# Side-chain recognition between a minibinder and Si:dkeyp-73d8.9

The target was Si:dkeyp-73d8.9.

Target sequence: MRRFLILLSVLLVLEGNEAYEQLNQHEQRIVDKAIKQANEELGKQQHLDYSSILQANDGKRMLHVLLKPTSCEKKTPADHQGNCEIRHKAKPQVSCVACHEDINCFPLREHVKTTKAINDCLTSLSQQGGGLVLS

Starting minibinder: NLSEEEEEKRNMKVFKALLKKFEAIKKRVKQPDDLMKEVQKLIQFVDKNVPPKNRDDFYAAIVEFAEAYRKQILAAQAQ

The predicted pose of the binder on its target:
Amino acid sequence: MRRFLILLSVLLVLEGNEAYEQLNQHEQRIVDKAIKQANEELGKQQHLDYSSILQANDGKRMLHVLLKPTSCEKKTPADHQGNCEIRHKAKPQVSCVACHEDINCFPLREHVKTTKAINDCLTSLSQQGGGLVLS
Amino acid sequence: NLSEEEEEKRNMKVFKALLKKFEAIKKRVKQPDDLMKEVQKLIQFVDKNVPPKNRDDFYAAIVEFAEAYRKQILAAQAQ
């Protein structure tokens, strides 16, 4: 177990910085909703906040958002806190899948549910003609 | 049935294989959508090869790889 934590620390050196301020207005609104929902449903003592977007479709109607625990205590309402440092080694990390305005959040171990939420959203969007294919 | 030392050696072997897969993905995959397809395959590899009690660390490693490499892809596309 401890040797895996050391190896994970080496992987953290590969970390890129992604700033919440670089998100467009639509992305920030969705991320704000994800932060509120994840802290309410899955939050412990530590405030969860934005780390990155892992996946998005064209038009950004599906967003897969990664949230991590921070140096701050959880508050109500749980809004984005730019002054809170992300604790990259802290658990749990949370994935939220936003499909339009519908957000579903899961801890990383529930990856089957996360994958299902992503695939269901992408299928729904393709049925609405959102999947334009250029060939 | 495995001792703690033998279990750590097995898990380390799986983790080294995972790191090689990360490097192979970086050479082959240059689009964010393709990256996430590869991430799903990496998660399945972990499910097949790592006992449930040890999987969380591997999932975190995969997600952090995906986080970092997606940023690199997008930065390269902005150039």
């Amino acid at each position: 177990m401890r040797r895996f934590l050391i190896l994970l620390s080496v992987l953290l050196v590969l970390e890129g910085n992604e700033a919440y301020e670089q998100l467009n207005q639509h992305e920030q609104r969705i991320v704000d909703k994800a932060i509120k929902q994840a802290n309410e449903e899955l939050g412990k003592q530590q405030h969860l906040d934005y780390s990155s977007i892992l996946q998005a479709n064209d038009g950004k109607r599906m967003l897969h958002v990664l949230l991590k625990p921070t140096s701050c205590e959880k508050k109500t309402p749980a809004d984005h806190q730019g002054n809170c440092e992300i604790r990259h080694k802290a658990k749990p990390q949370v994935s939220c899948v936003a499909c339009h305005e519908d957000i579903n959040c899961f801890p990383l171990r529930e990856h089957v549910k996360t994958t299902k939420a992503i695939n269901d959203c992408l299928t729904s969007l393709s049925q609405q003609g959102g999947g334009l294919v250029l060939s | 049935n495995l001792s703690e030392e033998e279990e750590e050696k097995r898990n380390m072997k799986v983790f080294k294989a995972l790191l090689k897969k990360f490097e192979a993905i970086k050479k082959r995959v240059k689009q964010p959508d393709d990256l996430m397809k590869e991430v799903q395959k990496l998660i399945q590899f972990v499910d097949k090869n790592v006992p449930p009690k040890n999987r969380d660390d591997f999932y975190a490693a995969i997600v952090e790889f995906a986080e970092a490499y997606r940023k690199q892809i997008l930065a390269a596309q902005a150039q």

All structures and effects described here were predicted by computation, and none rests on a binding measurement.

## Helices 3 and 1: positions 59, 8 and 64

The first mutant, Y59F, gave a predicted loss against the starting design, which remained the template. Binder Y59, in helix 3, had packed against target R109 and H111 and formed a hydrogen bond with H111. Phenylalanine lacks the hydroxyl, and the mutant could not be placed reliably on the target, suggesting that this bond helped to fix the starting arrangement.

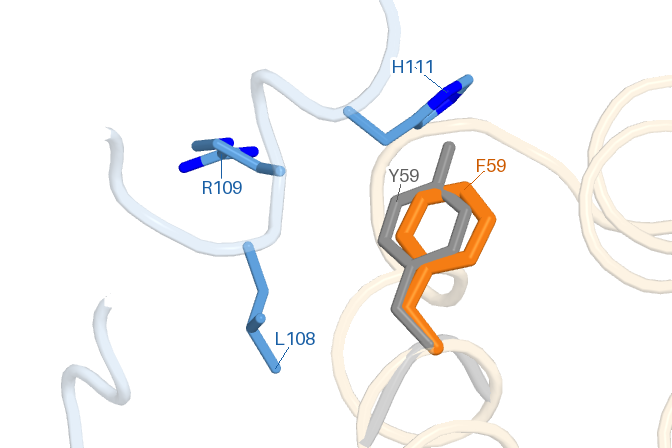
Y59F laid onto the template's pose near target L108, R109 and H111, with the old side chain gray, the new one orange and target residues blue. Dashes in these pictures mark polar contacts in a single prediction; the text goes by what most predictions agree on, which may be fewer bonds.

E8W was predicted to destabilize the complex severely and was dropped. In helix 1, binder E8 had only grazed target M1, R3 and F4, and the mutant had no dependable pose. Such marginal contacts did not explain so large an effect, although a bulky indole may have been hard to accommodate in place of a flexible, charged side chain.

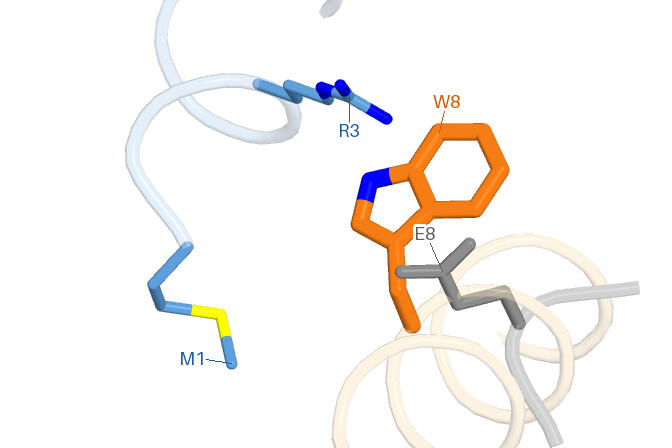
E8W with target M1 and R3.

With E64T, the modelled interaction got stronger, and this mutant became the template. Binder E64, in helix 3, had made only glancing contact with target K68, H88 and Q93, whereas threonine packed against target L12. A short side chain bearing a methyl group plausibly suited that leucine better than a carboxylate with no firm partner.

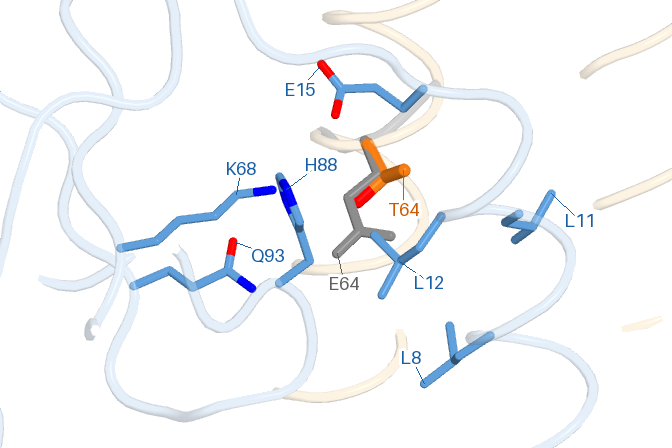
E64T among target residues including L12, K68, H88 and Q93.

## Helix 2 at the target strand: position 36

M36N came out far behind the E64T template in the prediction. Binder M36 had rested against target Q55, in a strand, and with asparagine no reliable placement emerged. A short, polar amide may have been a poor match for the surface covered by methionine, but there were no new contacts from which to judge.

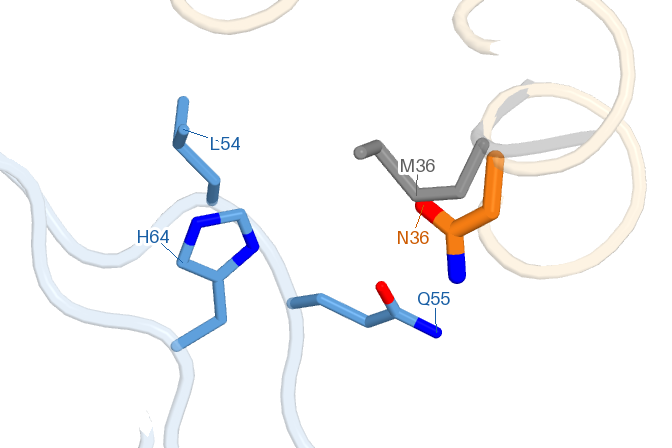
M36N laid onto the template's pose near target L54, Q55 and H64.

M36A also weakened the modelled interaction, and methionine stayed. Alanine still touched target Q55, and binder F15 gained packing against target L5, but binder R70 lost its hydrogen bond to the backbone of target L54. The cost may therefore have involved a shift in neighbouring contacts, beyond the removal of side-chain bulk.

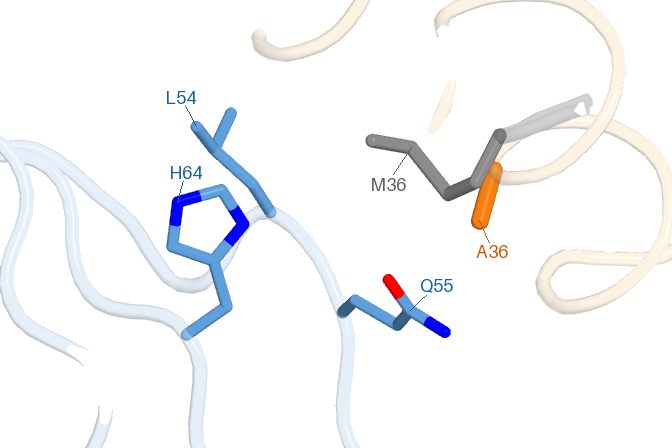
M36A with target L54, Q55 and H64.

## Helix 1: position 22

A predicted gain followed from F22E, which joined E64T in the template. Neither phenylalanine nor glutamate at this binder position made persistent contact with the target, so direct contacts did not account for the result. An effect on the binder's own helices or surface charge was possible.

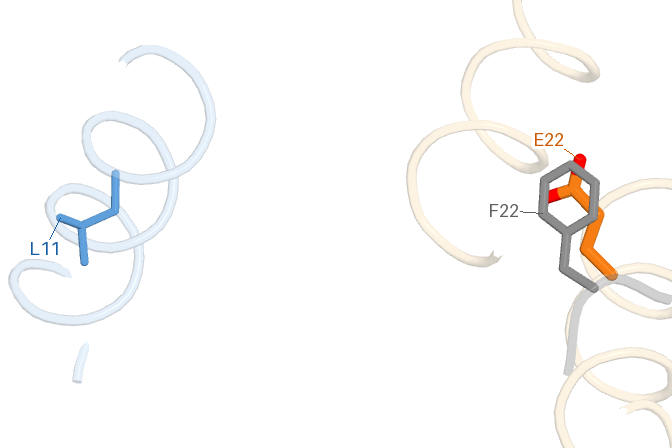
F22E with target L11.

## The strand backbone and H111: positions 70 and 43

R70L produced a large predicted loss and was not retained. From helix 3, binder R70 had formed hydrogen bonds with the backbone of target I53 and L54 while packing against L54. Arginine can reach backbone carbonyls and donate hydrogen bonds to them, which a leucine side chain cannot do. The mutant's lack of a dependable pose was consistent with R70 acting as an anchor.

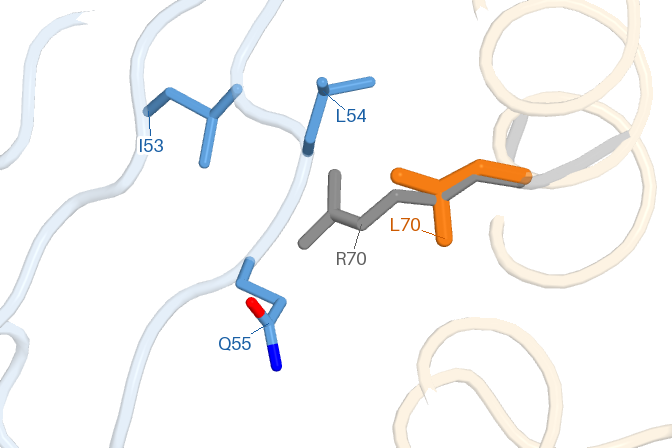
R70L laid onto the template's pose beside target I53, L54 and Q55.

I43L was predicted to stabilize the complex and was carried forward, making the template F22E/I43L/E64T. Both isomers packed against target H111 from binder helix 2. With leucine, however, binder Q40 also packed against target T115, and binder D47 against H111. Moving the side-chain branch away from the backbone probably let helix 2 settle more closely against this helical part of the target.

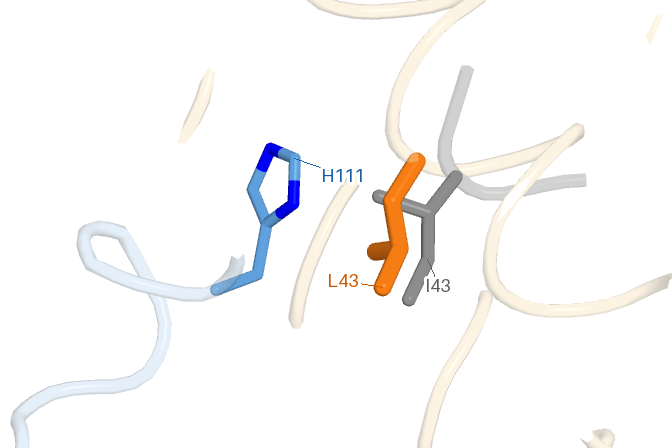
I43L with target H111.

## Along helix 3: positions 71, 59 and 70

K71R left the modelled interaction essentially unchanged, so lysine was kept. Binder K71 had only brushed target E15, while arginine formed a hydrogen bond with the backbone of target G16. Binder E8 also gained packing and a backbone hydrogen bond with target M1. These additions near the target's amino terminus brought no evident advantage.

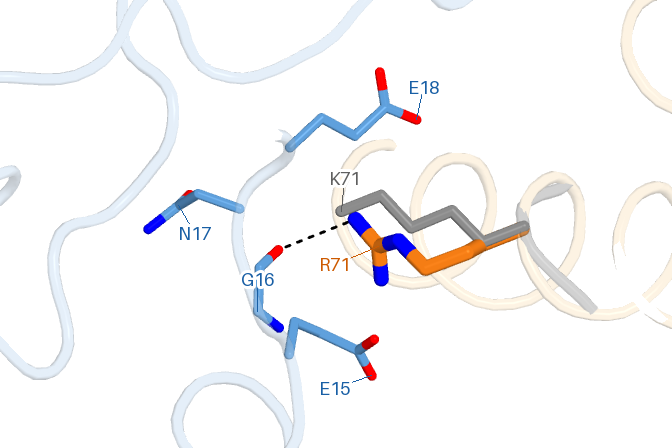
K71R near target E15, G16, N17 and E18, with the old binder laid onto the new pose.

Y59F, tested again in the current template, came out about level in the prediction and was not adopted. Here binder Y59 packed against target L108, R109 and H111 without the hydrogen bond seen at the start, and phenylalanine preserved that packing. Binder N11 and M12 also gained contact with target F4, and M12 with target L7. Taken together, the Y59F mutants suggested that the hydroxyl mattered when it had a bonding partner, and that the ring otherwise sufficed.

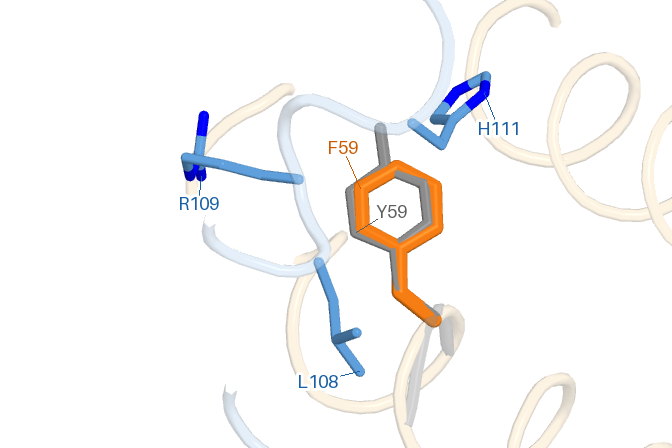
Y59F with target L108, R109 and H111, the old binder laid onto the new pose.

The modelled interaction got weaker with R70E, and the template kept its arginine. Glutamate still packed against target L54, but the hydrogen bonds to the I53 and L54 backbone disappeared, as did the packing of binder D47 against target H111. Like leucine, a carboxylate cannot donate to backbone carbonyls, so both substitutions pointed to a need for a long hydrogen-bond donor.

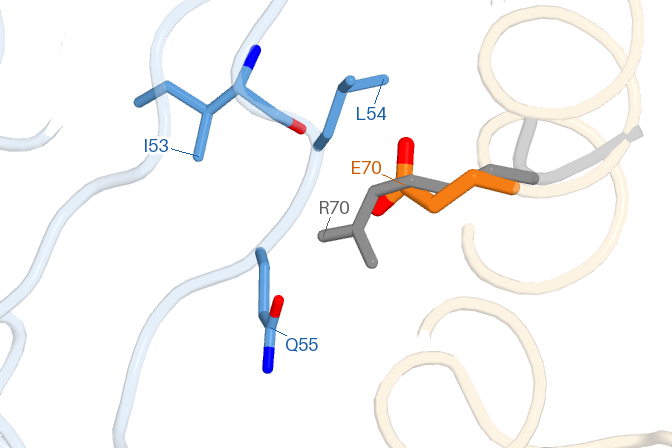
R70E beside target I53, L54 and Q55.

## Along helix 2: positions 47 and 36

D47E fell behind in the prediction and was set aside. Binder D47 had both packed against target H111 and formed a hydrogen bond with it, and glutamate did the same. The contacts thus offered no explanation, though the extra methylene may have made the same bond more costly in geometry or flexibility.

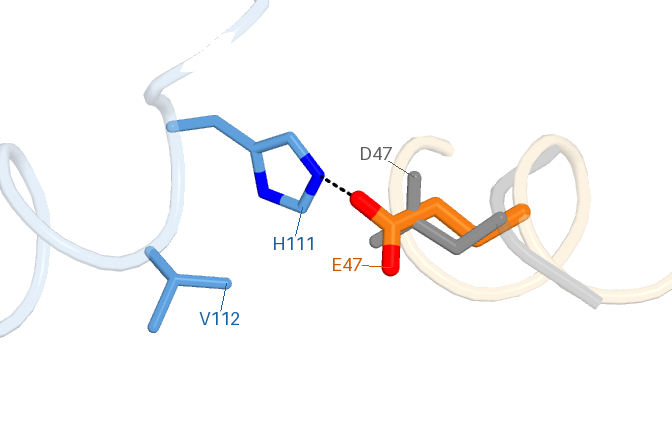
D47E with target H111 and V112.

M36Y brought neither a predicted gain nor a loss, leaving the template as it was. Where binder M36 had touched only target Q55, tyrosine also reached L54, H64 and I118. Binder V63 gained packing against target L54, and R70 against I53, but R70 lost its hydrogen bond to the L54 backbone. The site evidently had room for a ring, whose broader contact may have been offset by that lost bond.

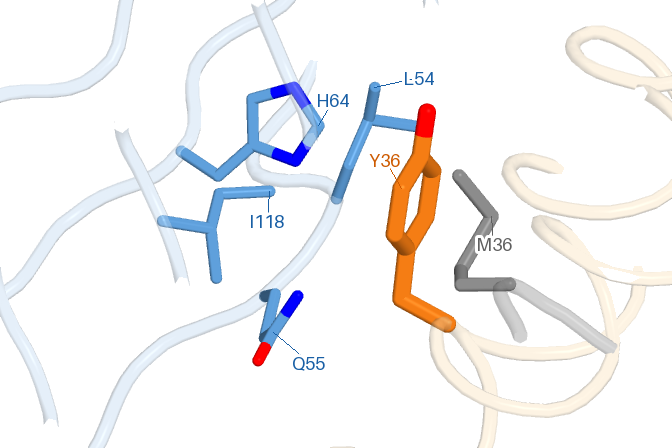
M36Y with target L54, Q55, H64 and I118.

M36S likewise made little difference to the prediction and was not taken up. Serine maintained contact with target Q55, and binder R70 gained packing against I53, while binder A60 and V63 lost contact with target K91 and P92, respectively. Neither size nor polarity alone explained position 36, since serine and tyrosine were tolerated where alanine and asparagine had not been. Those earlier mutants lacked F22E and I43L, so the template may have mattered.

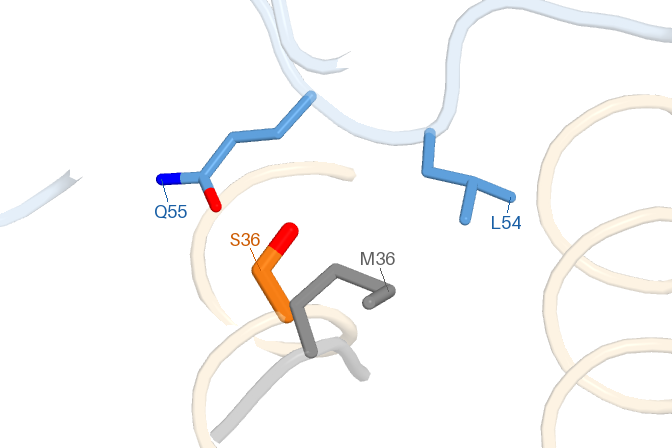
M36S with target L54 and Q55.

D47N was predicted to destabilize the complex, and aspartate remained. Asparagine kept the hydrogen bond to target H111 but no longer packed against it, and the contacts of binder A60 with target K91 and binder V63 with target P92 were lost. Glutamate had preserved the charge and asparagine the approximate size, so the site appeared to favor both properties together.

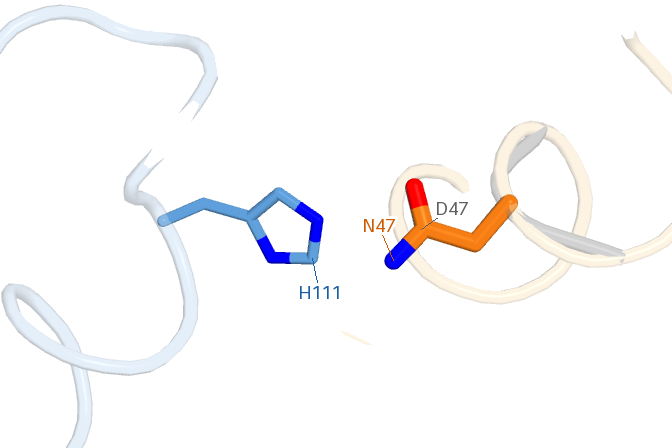
D47N with target H111, the old binder laid onto the new pose.

## The outer end of helix 3: position 71

With K71S, the modelled interaction was about as strong as before, and the template was unchanged. The faint contact between binder K71 and target E15 gave way to no persistent contact at all. Since both arginine and serine were neutral, this position probably contributed little in this template.

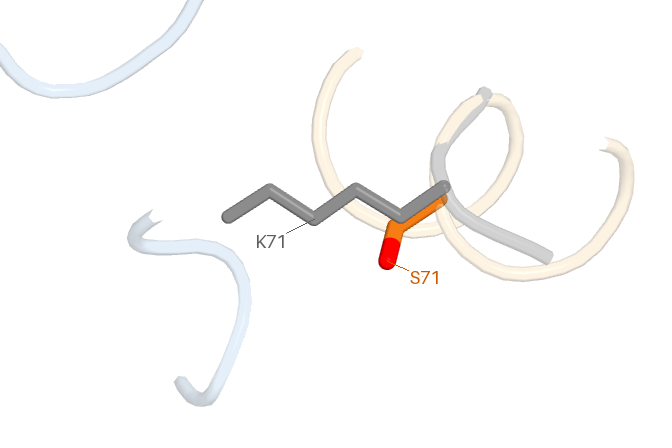
K71S, with the old binder laid onto the new pose and no target residue close enough to be drawn.

## The interface as a whole

The best design was F22E/I43L/E64T, which came out far ahead of the starting minibinder in the prediction and had a confidently modelled interface.

Final sequence: NLSEEEEEKRNMKVFKALLKKEEAIKKRVKQPDDLMKEVQKLLQFVDKNVPPKNRDDFYAAIVTFAEAYRKQILAAQAQ

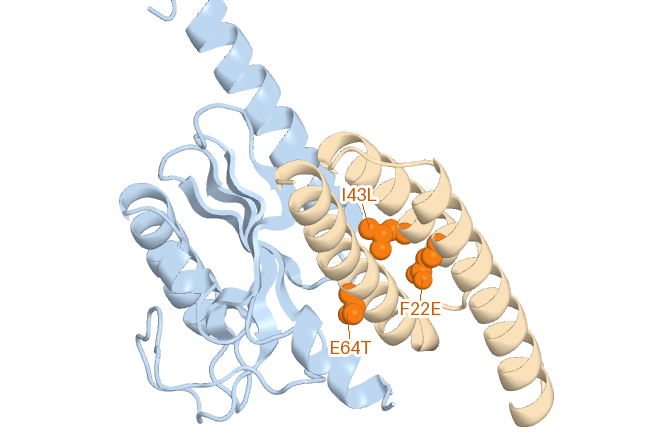
The final complex, with the target pale blue, the binder pale orange and the side chains that differ from the start shown as orange spheres.

Binder helices 2 and 3 carried the interface. Along the target's strand, the predictions favored a long donor, R70, for the backbone of I53 and L54. Around target H111 they favored leucine at binder position 43, a short carboxylate at 47 and an aromatic ring at 59, with tyrosine the safer choice across templates.

Other contacts were present in the final model but were never tested by substitution. Binder E67 formed hydrogen bonds with target S51 and S52 and a salt bridge with K68, while binder D56 and D57 paired with target R109 and K91. Binder A60 packed against target K91 and P92, V63 against L66, P92 and L108, and Q40 against T115.

Outside this core, the predictions favored threonine over glutamate at binder position 64 and, for unclear reasons, glutamate over phenylalanine at 22. Position 71 was permissive, and nothing tested at 36 improved on methionine. The predictions argued against removing the donor at 70, lengthening or neutralizing D47, placing tryptophan at 8 and, at least in the earlier template, placing asparagine or alanine at 36.